User: A glutamate sits at the edge of a largely nonpolar site on my target, resolvase, and I have an 82-residue minibinder designed against that site.

Target: MDRALERFGQHVTDHLSPSTVKRIVAGNGKAEKEDVAEEVRKLLGLPLDHVFASDDESDACAVVLAWLIQNGVIDT

Starting binder: SKDPNREFTQEDADAFLAALDELEKAEPKFARSVGLVKPVIRLVMRKGKNINYGVLISALIYLVEQKMGKKAADFVRRKLGV

Backbone model:
């Protein structure tokens, strides 16, 4: 059984609180969800008026981006 | 997995993109979610440094699972041999 995916989710939970994700992606640990979504659009090169299907959709993108930035995979 | 500490290369990115294309072809309802994962891959290849294969693959598979479910994530893992 490949456990790498479960480890990633657990690692994220242990190291990336919601406020930490907001701070890394949006520059403000108390950023509103729309401010985070706007930064996700900018980072990914999505249209500025891109509509995320749900808060969960934009949150998952933000978590992955925050983790990649924190681990030095990408710079902002 | 093979060597999770090897560098993630453009060939790996192309393989992931192709797996996403096959997934979308099999399940057109995933087109929107595929359109979110592909830009992450492109961003990493454009701006990434010292890209650890295991790190990036794990993050991308997590995103696939969160957006498209476990079966889609399993499909991509199988295509990539992870």
């Amino acid at each position: 059984m490949d456990r790498a995916l479960e480890r990633f989710g657990q690692h994220v939970t242990d190291h990336l609180s919601p406020s930490t994700v907001k701070r890394i992606v949006a520059g403000n640990g108390k950023a509103e969800k729309e401010d985070v979504a706007e930064e996700v659009r900018k980072l990914l090169g999505l249209p500025l008026d891109h509509v995320f299907a749900s808060d969960d959709e934009s949150d998952a993108c933000a978590v992955v981006l925050a983790w990649l930035i924190q681990n030095g995979v990408i710079d902002t | 997995s093979k060597d999770p500490n090897r560098e993630f290369t453009q060939e790996d990115a192309d393989a992931f993109l192709a797996a996403l294309d096959e997934l979308e072809k099999a399940e057109p309802k995933f087109a929107r979610s595929v359109g979110l994962v592909k830009p992450v891959i492109r961003l990493v290849m454009r701006k990434g440094k010292n890209i650890n294969y295991g790190v990036l693959i794990s993050a991308l598979i997590y995103l696939v699972e969160q957006k498209m479910g476990k079966k889609a994530a399993d499909f991509v893992r199988r295509k990539l041999g992870v």

How do they meet?

Expert: That glutamate, target Glu57, forms a salt bridge with binder Arg32, and the binder's second and third helices cover the neighboring surface. All structures and outcomes here are computed predictions about the interface, not measurements.

User: Would a binder carrying Pro39→Leu and Leu63→Tyr outcompete the starting design?

Expert: Pro39 touches target Leu44, and Leu63 rests on target Ala60, Cys61 and Val64. Plausibly it would not; the two look evenly matched. Both replacements keep those partners and Leu39 adds target Leu46, but losses elsewhere may offset that. The start remains the running best.

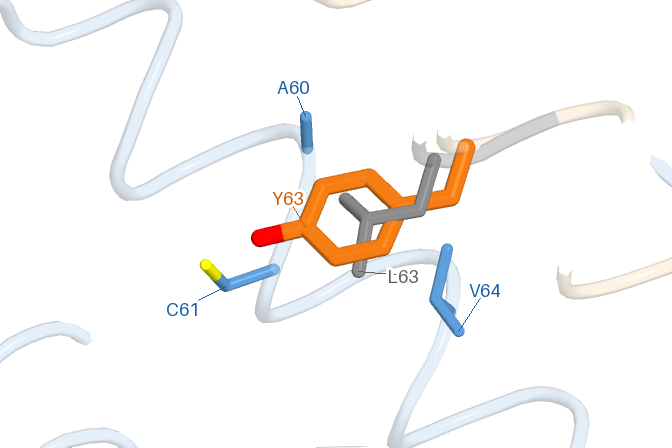
Leu63→Tyr beside target Ala60, Cys61 and Val64, with the old side chain gray, the new one orange and target residues blue. Each close-up shows one of several predicted models, with close polar atoms joined by dashes; some don't hold up in repeat predictions, and the text doesn't count them.

User: Which way does Lys67→Asn shift affinity?

Expert: Lys67 lies against target Glu57 and hydrogen-bonds to the backbone of target Asp56. Predicted affinity rises, making this mutant the running best. Asn67 keeps only the Glu57 contact, so the contacts don't explain the gain; perhaps a long, charged lysine is costly to confine here.

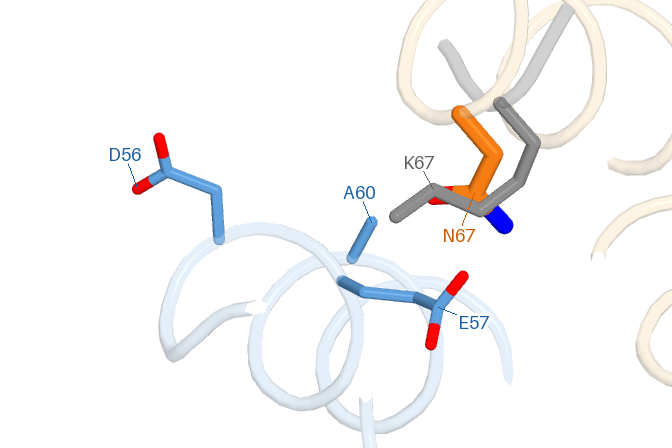
Lys67→Asn near target Asp56, Glu57 and Ala60.

User: What would you anticipate from Ala26→Glu with Ser58→Gly?

Expert: Ala26 has no lasting target contact, while Ser58 hydrogen-bonds to the backbone of target Leu5. I expect essentially no change, so neither mutation is kept. Glu26 stays off the interface and Gly58 only grazes target Leu5 and Phe8, suggesting that the bond contributes little.

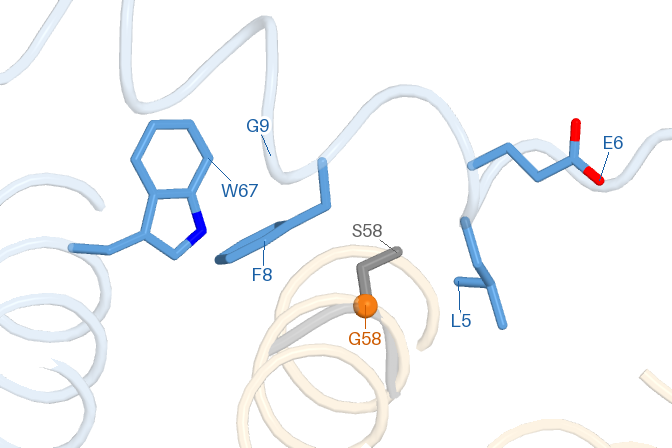
Ser58→Gly among target Leu5, Phe8, Gly9 and Trp67.

User: Gain, loss or no change from Arg32→Val with Leu63→Val?

Expert: Arg32 hydrogen-bonds to the backbone of target Val51 and touches target Ala53; Leu63 covers target Ala60, Cys61 and Val64. A large loss is predicted. Val32 has no steady partner and Val63 reaches only Val64. The valines seem to lack reach, though the pairing hides each one's share.

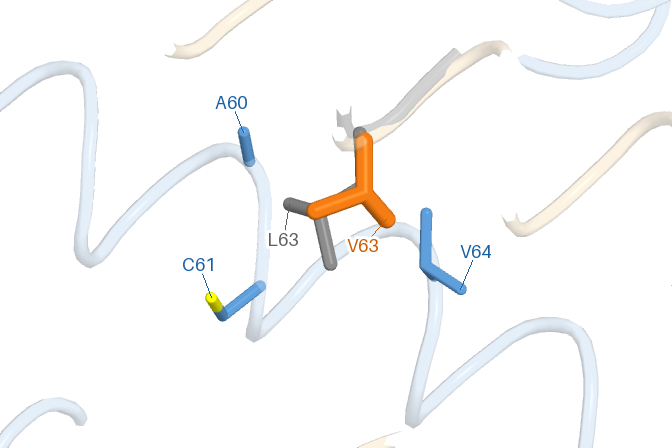
Leu63→Val with target Ala60, Cys61 and Val64.

User: Would Val40→Ile with Ile51→Val beat the running best?

Expert: Val40 meets target Leu44, and Ile51, in a loop, meets target Val73. Probably not; the prediction is a tie, and neither is adopted. Both contacts survive and Ile40 adds target Val64, while binder Lys49 loses its backbone hydrogen bond to Val73. These small nonpolar exchanges appear tolerated.

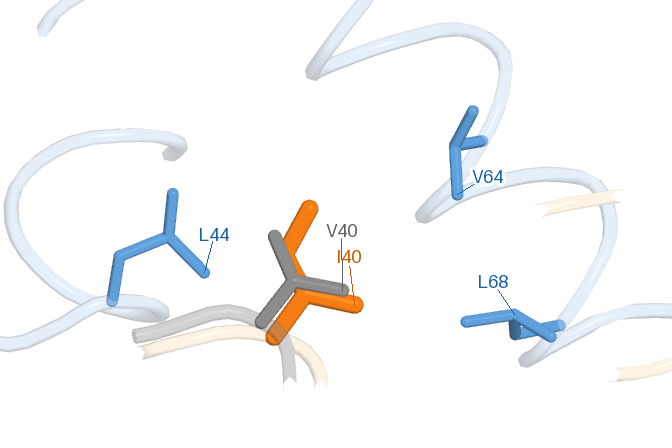
Val40→Ile near target Leu44, Val64 and Leu68.

User: Predict the direction for Leu36→Tyr with Gln66→Arg.

Expert: Leu36 sits among target Leu46, Glu57 and Cys61, and Gln66 touches target Ala60. Affinity is expected to drop. Tyr36 hydrogen-bonds to target His50 and Glu57 but leaves Cys61, while Arg66 retains Ala60. The new bonds may not repay the loss of leucine's fit.

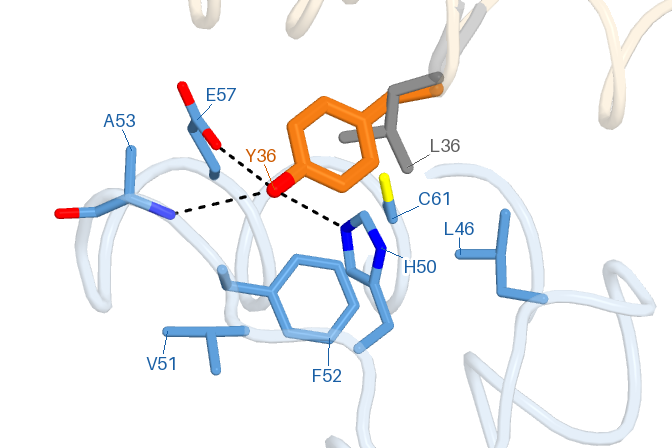
Leu36→Tyr among target Leu46, His50, Phe52, Glu57 and Cys61.

User: How would binding respond to Val44→Phe with Leu63→Phe?

Expert: Val44 leans on the target loop at Val73 and Ile74, and Leu63 on the target helix at Ala60, Cys61 and Val64. I expect a steep decline. Phe63 keeps its partners, whereas Phe44 loses Ile74. Since tyrosine seems tolerated at 63, the ring at 44 is the likelier cause.

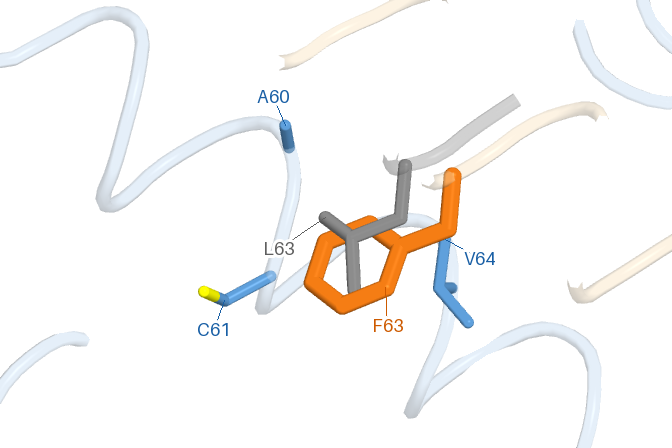
Leu63→Phe facing target Ala60, Cys61 and Val64.

User: Is Arg77→Lys a gain, a loss or neither?

Expert: Arg77, on the fourth helix, just brushes target Glu6. No change is predicted, so arginine stays. Lys77 forms a salt bridge with target Asp2 and touches target Leu5, while binder Lys49 loses its backbone bond. Salt bridges often add little when water competes, which may apply here.

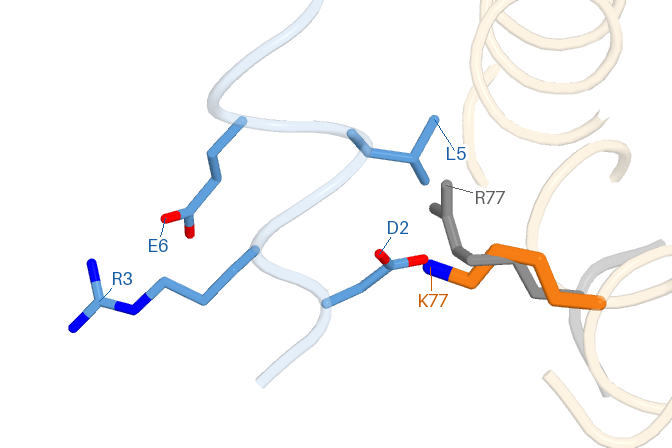
Arg77→Lys near target Asp2, Arg3, Leu5 and Glu6.

User: Could Leu36→Arg with Arg77→Tyr outcompete the running best?

Expert: Leu36 contacts target Leu46, Glu57 and Cys61; Arg77 hardly reaches target Glu6. No, this mutant is predicted to lose badly. Arg36 gains a salt bridge to Glu57 and a hydrogen bond to target His50 but gives up Leu46, and Tyr77 meets target Met1. Burying a charge in leucine's place may cost more than those bonds return.

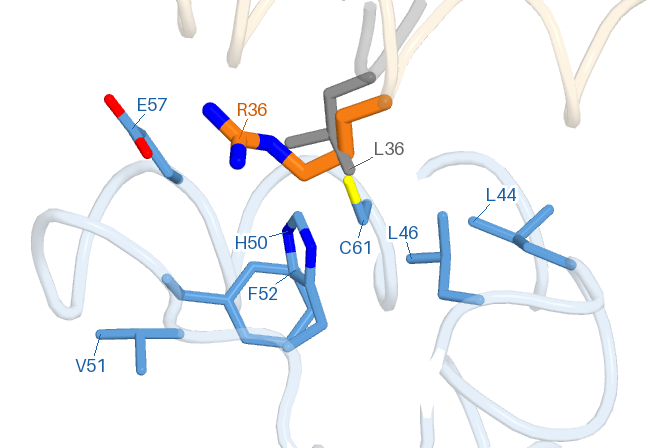
Leu36→Arg among target Leu46, His50, Phe52, Glu57 and Cys61.

User: Where does affinity go with Leu63→Ser and Asp74→Ile?

Expert: Leu63 covers target Ala60, Cys61 and Val64, while Asp74 has no regular partner. Predicted affinity holds level, and neither is retained. Ser63 only skims Val64, and Ile74 stays clear. Either leucine's packing is dispensable, or new contacts near the target's N-terminus compensate.

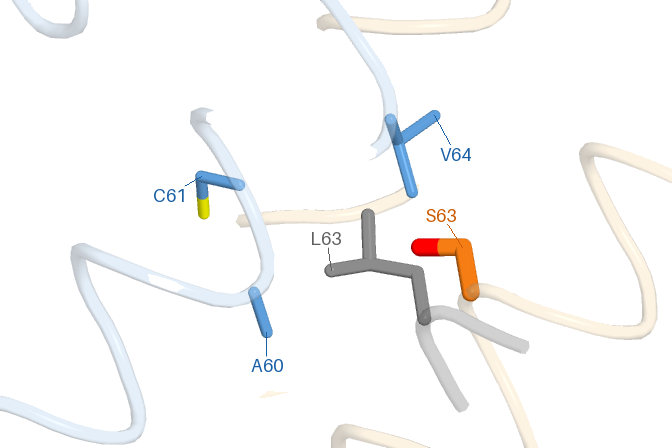
Leu63→Ser opposite target Ala60, Cys61 and Val64.

User: What do you expect from Ser33→Tyr with Leu36→Phe?

Expert: Ser33 grazes target Glu57, which Leu36 touches along with target Leu46 and Cys61. I expect a decline. Tyr33 settles against Glu57, and Phe36 trades Leu46 for target His50 and Phe52. An aromatic ring may be the wrong shape for this spot.

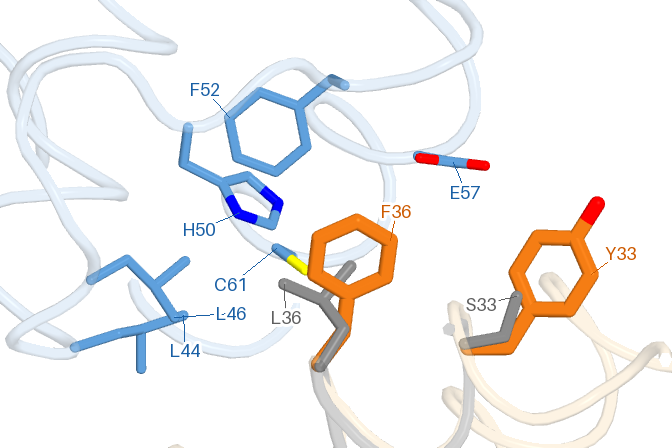
Leu36→Phe and Ser33→Tyr near target Leu46, His50, Phe52, Glu57 and Cys61.

User: Gain, loss or no change when Leu36→Phe comes with Arg46→Leu?

Expert: Leu36 has those same partners, and Arg46 lightly touches target Leu43. The computed result is a large loss. Phe36 keeps leucine's partners and adds target Phe52, while binder Leu46 makes no steady contact. That hardly explains the size of the drop, though replacing Leu36 is again a suspect.

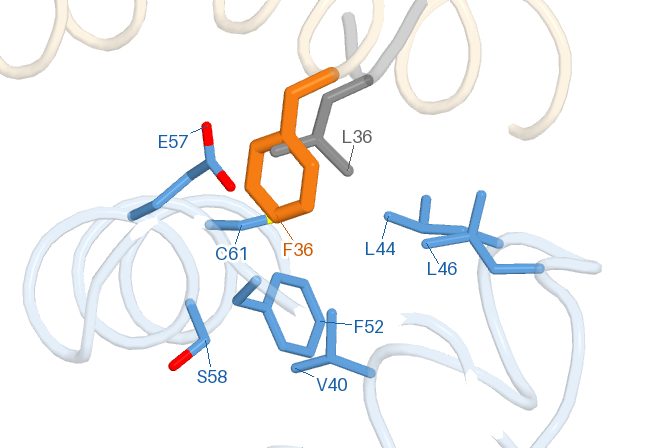
Leu36→Phe among target Leu46, Phe52, Glu57 and Cys61.

User: Would the binder's Leu43→Phe mutant outcompete the running best?

Expert: Binder Leu43 rests on target Ile74. No, it is predicted to lose. Phe43 keeps Ile74 and adds target Leu43, Leu44 and Leu65, but binder Leu36 parts from target Leu46. The larger ring may shift the second helix, spoiling the fit despite touching more.

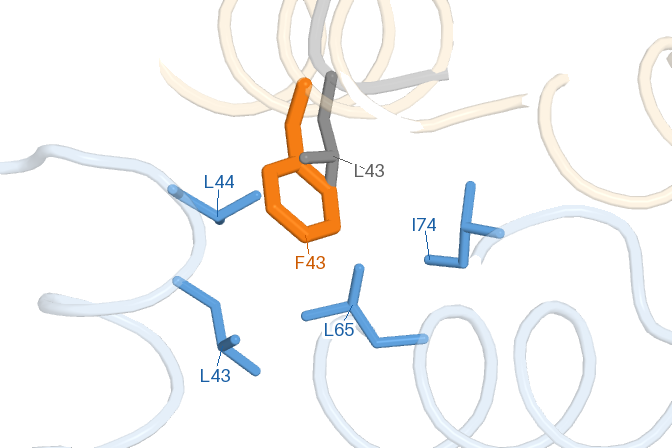
Binder Leu43→Phe with target Leu43, Leu44, Leu65 and Ile74.

User: Which direction for Val44→Leu with Arg77→Glu?

Expert: Val44 touches target Val73 and Ile74; Arg77 brushes target Glu6. Modelled affinity falls. Leu44 leaves that loop for target Leu68, and Glu77 scarcely meets target Arg3. As with phenylalanine, extra bulk at 44 may disturb the loop contact, although Glu77 could contribute.

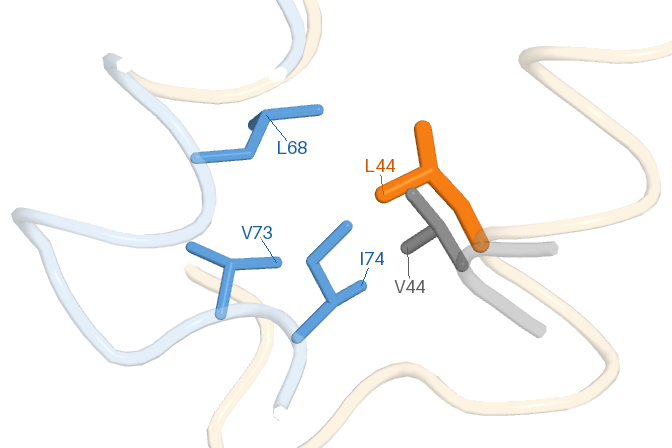
Val44→Leu beside target Leu68, Val73 and Ile74.

User: What outcome would you anticipate for Asn67→Asp with Asp74→Glu?

Expert: Asn67 lies against target Glu57, and Asp74 has no stable contact. Essentially no change is predicted, so the running best stands. Glu74 remains unengaged, and Asp67 puts a negative charge near Glu57. Any repulsion seems mild, perhaps screened by water.

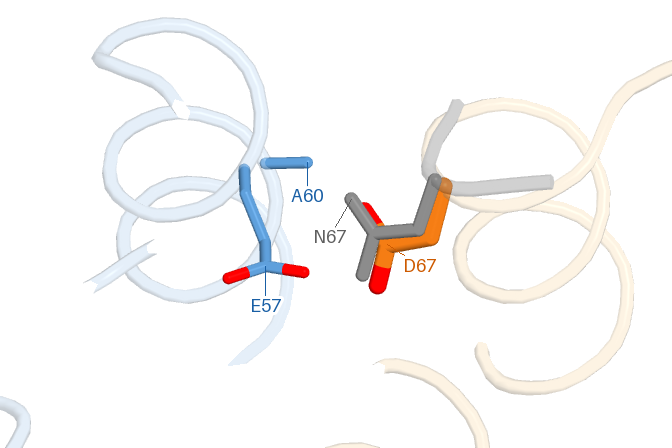
Asn67→Asp near target Glu57 and Ala60.

User: Do Ile51→Arg and Leu56→Met bring a gain, a loss or no change?

Expert: Ile51 touches target Val73, and Leu56 touches target Leu68. A gain is predicted, and both join Asn67 in the running best. Each new side chain only skims that region, but binder Pro4 now meets target Phe8 and binder Val55 meets target Asn71. The benefit may come from a change in seating, and neither mutation can be credited alone.

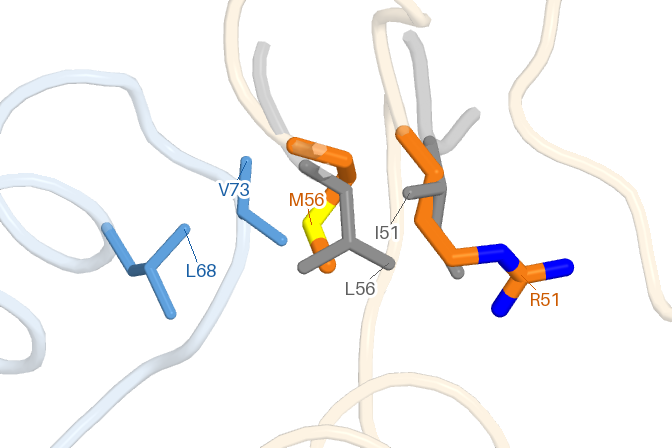
Leu56→Met and Ile51→Arg with target Leu68 and Val73.

User: Would Ile57→Met with Asn67→Leu outcompete that design?

Expert: Ile57 has no consistent target contact, while Asn67 touches target Glu57. Yes, it is predicted to, and both are carried forward. Met57 reaches target Phe8, which binder Pro4 releases, and Leu67 stays against Glu57. Covering the aromatic ring or the glutamate's carbon stem could each account for the gain.

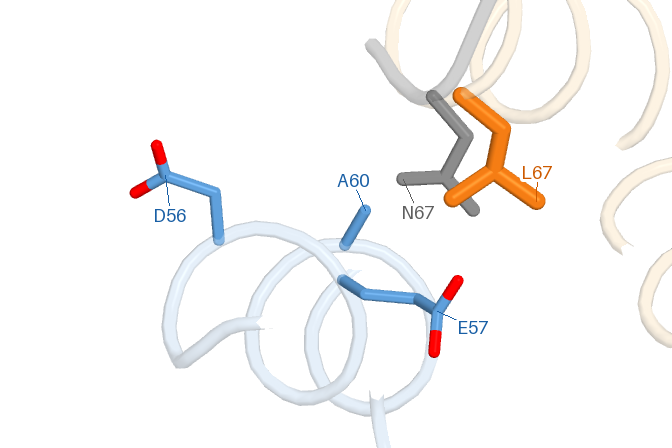
Asn67→Leu beside target Asp56, Glu57 and Ala60.

User: How does Arg32→Ile shift affinity?

Expert: Arg32 bonds to the backbone of target Val51, touches target Ala53 and pairs with target Glu57. Affinity is predicted to drop, so arginine stays. Ile32 holds none of these contacts, probably because it lacks arginine's length, charge and side-chain hydrogen-bond donors.

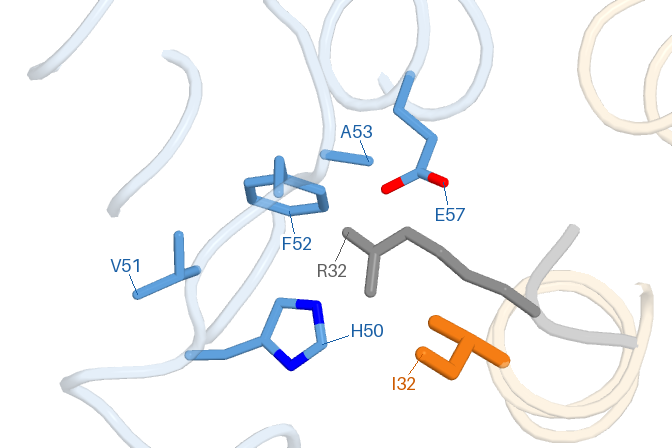
Arg32→Ile near target Val51, Ala53 and Glu57.

User: Which design comes out best overall?

Expert: The one carrying Ile51→Arg, Leu56→Met, Ile57→Met and Lys67→Leu. It is predicted to bind far better than the start, with a confidently modelled interface.

Its sequence: SKDPNREFTQEDADAFLAALDELEKAEPKFARSVGLVKPVIRLVMRKGKNRNYGVMMSALIYLVEQLMGKKAADFVRRKLGV

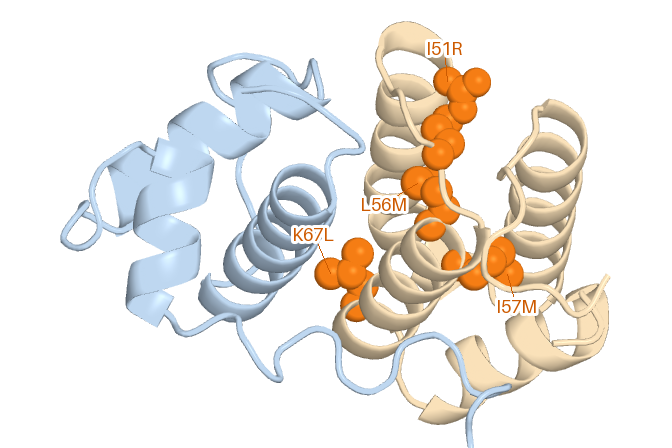
The final complex, with the target pale blue, the binder pale orange and side chains that differ from the start as orange spheres.

User: What does this target want from a binder?

Expert: On the binder's second helix, the predictions favor Arg32 reaching target Val51 and Glu57, followed by modestly sized aliphatic side chains: Leu36 between target Leu46 and Cys61, Leu43 on target Ile74, and Val44 on target Val73. They disfavor short nonpolar residues at 32, rings or arginine at 36, and extra bulk at 43 or 44, even when new contacts appear. Only 32 and 43 have single mutations behind that advice.

On the third helix, they favor Met57 against target Phe8 together with Leu67 beside target Glu57, where asparagine also beats lysine. Met56 is favored as a pair with Arg51 in the preceding loop. Binder position 63 seems more forgiving, accepting tyrosine or serine in paired mutants. Throughout, an added salt bridge or hydrogen bond is no assurance of better predicted binding, and preserving the second helix's fit appears to matter more.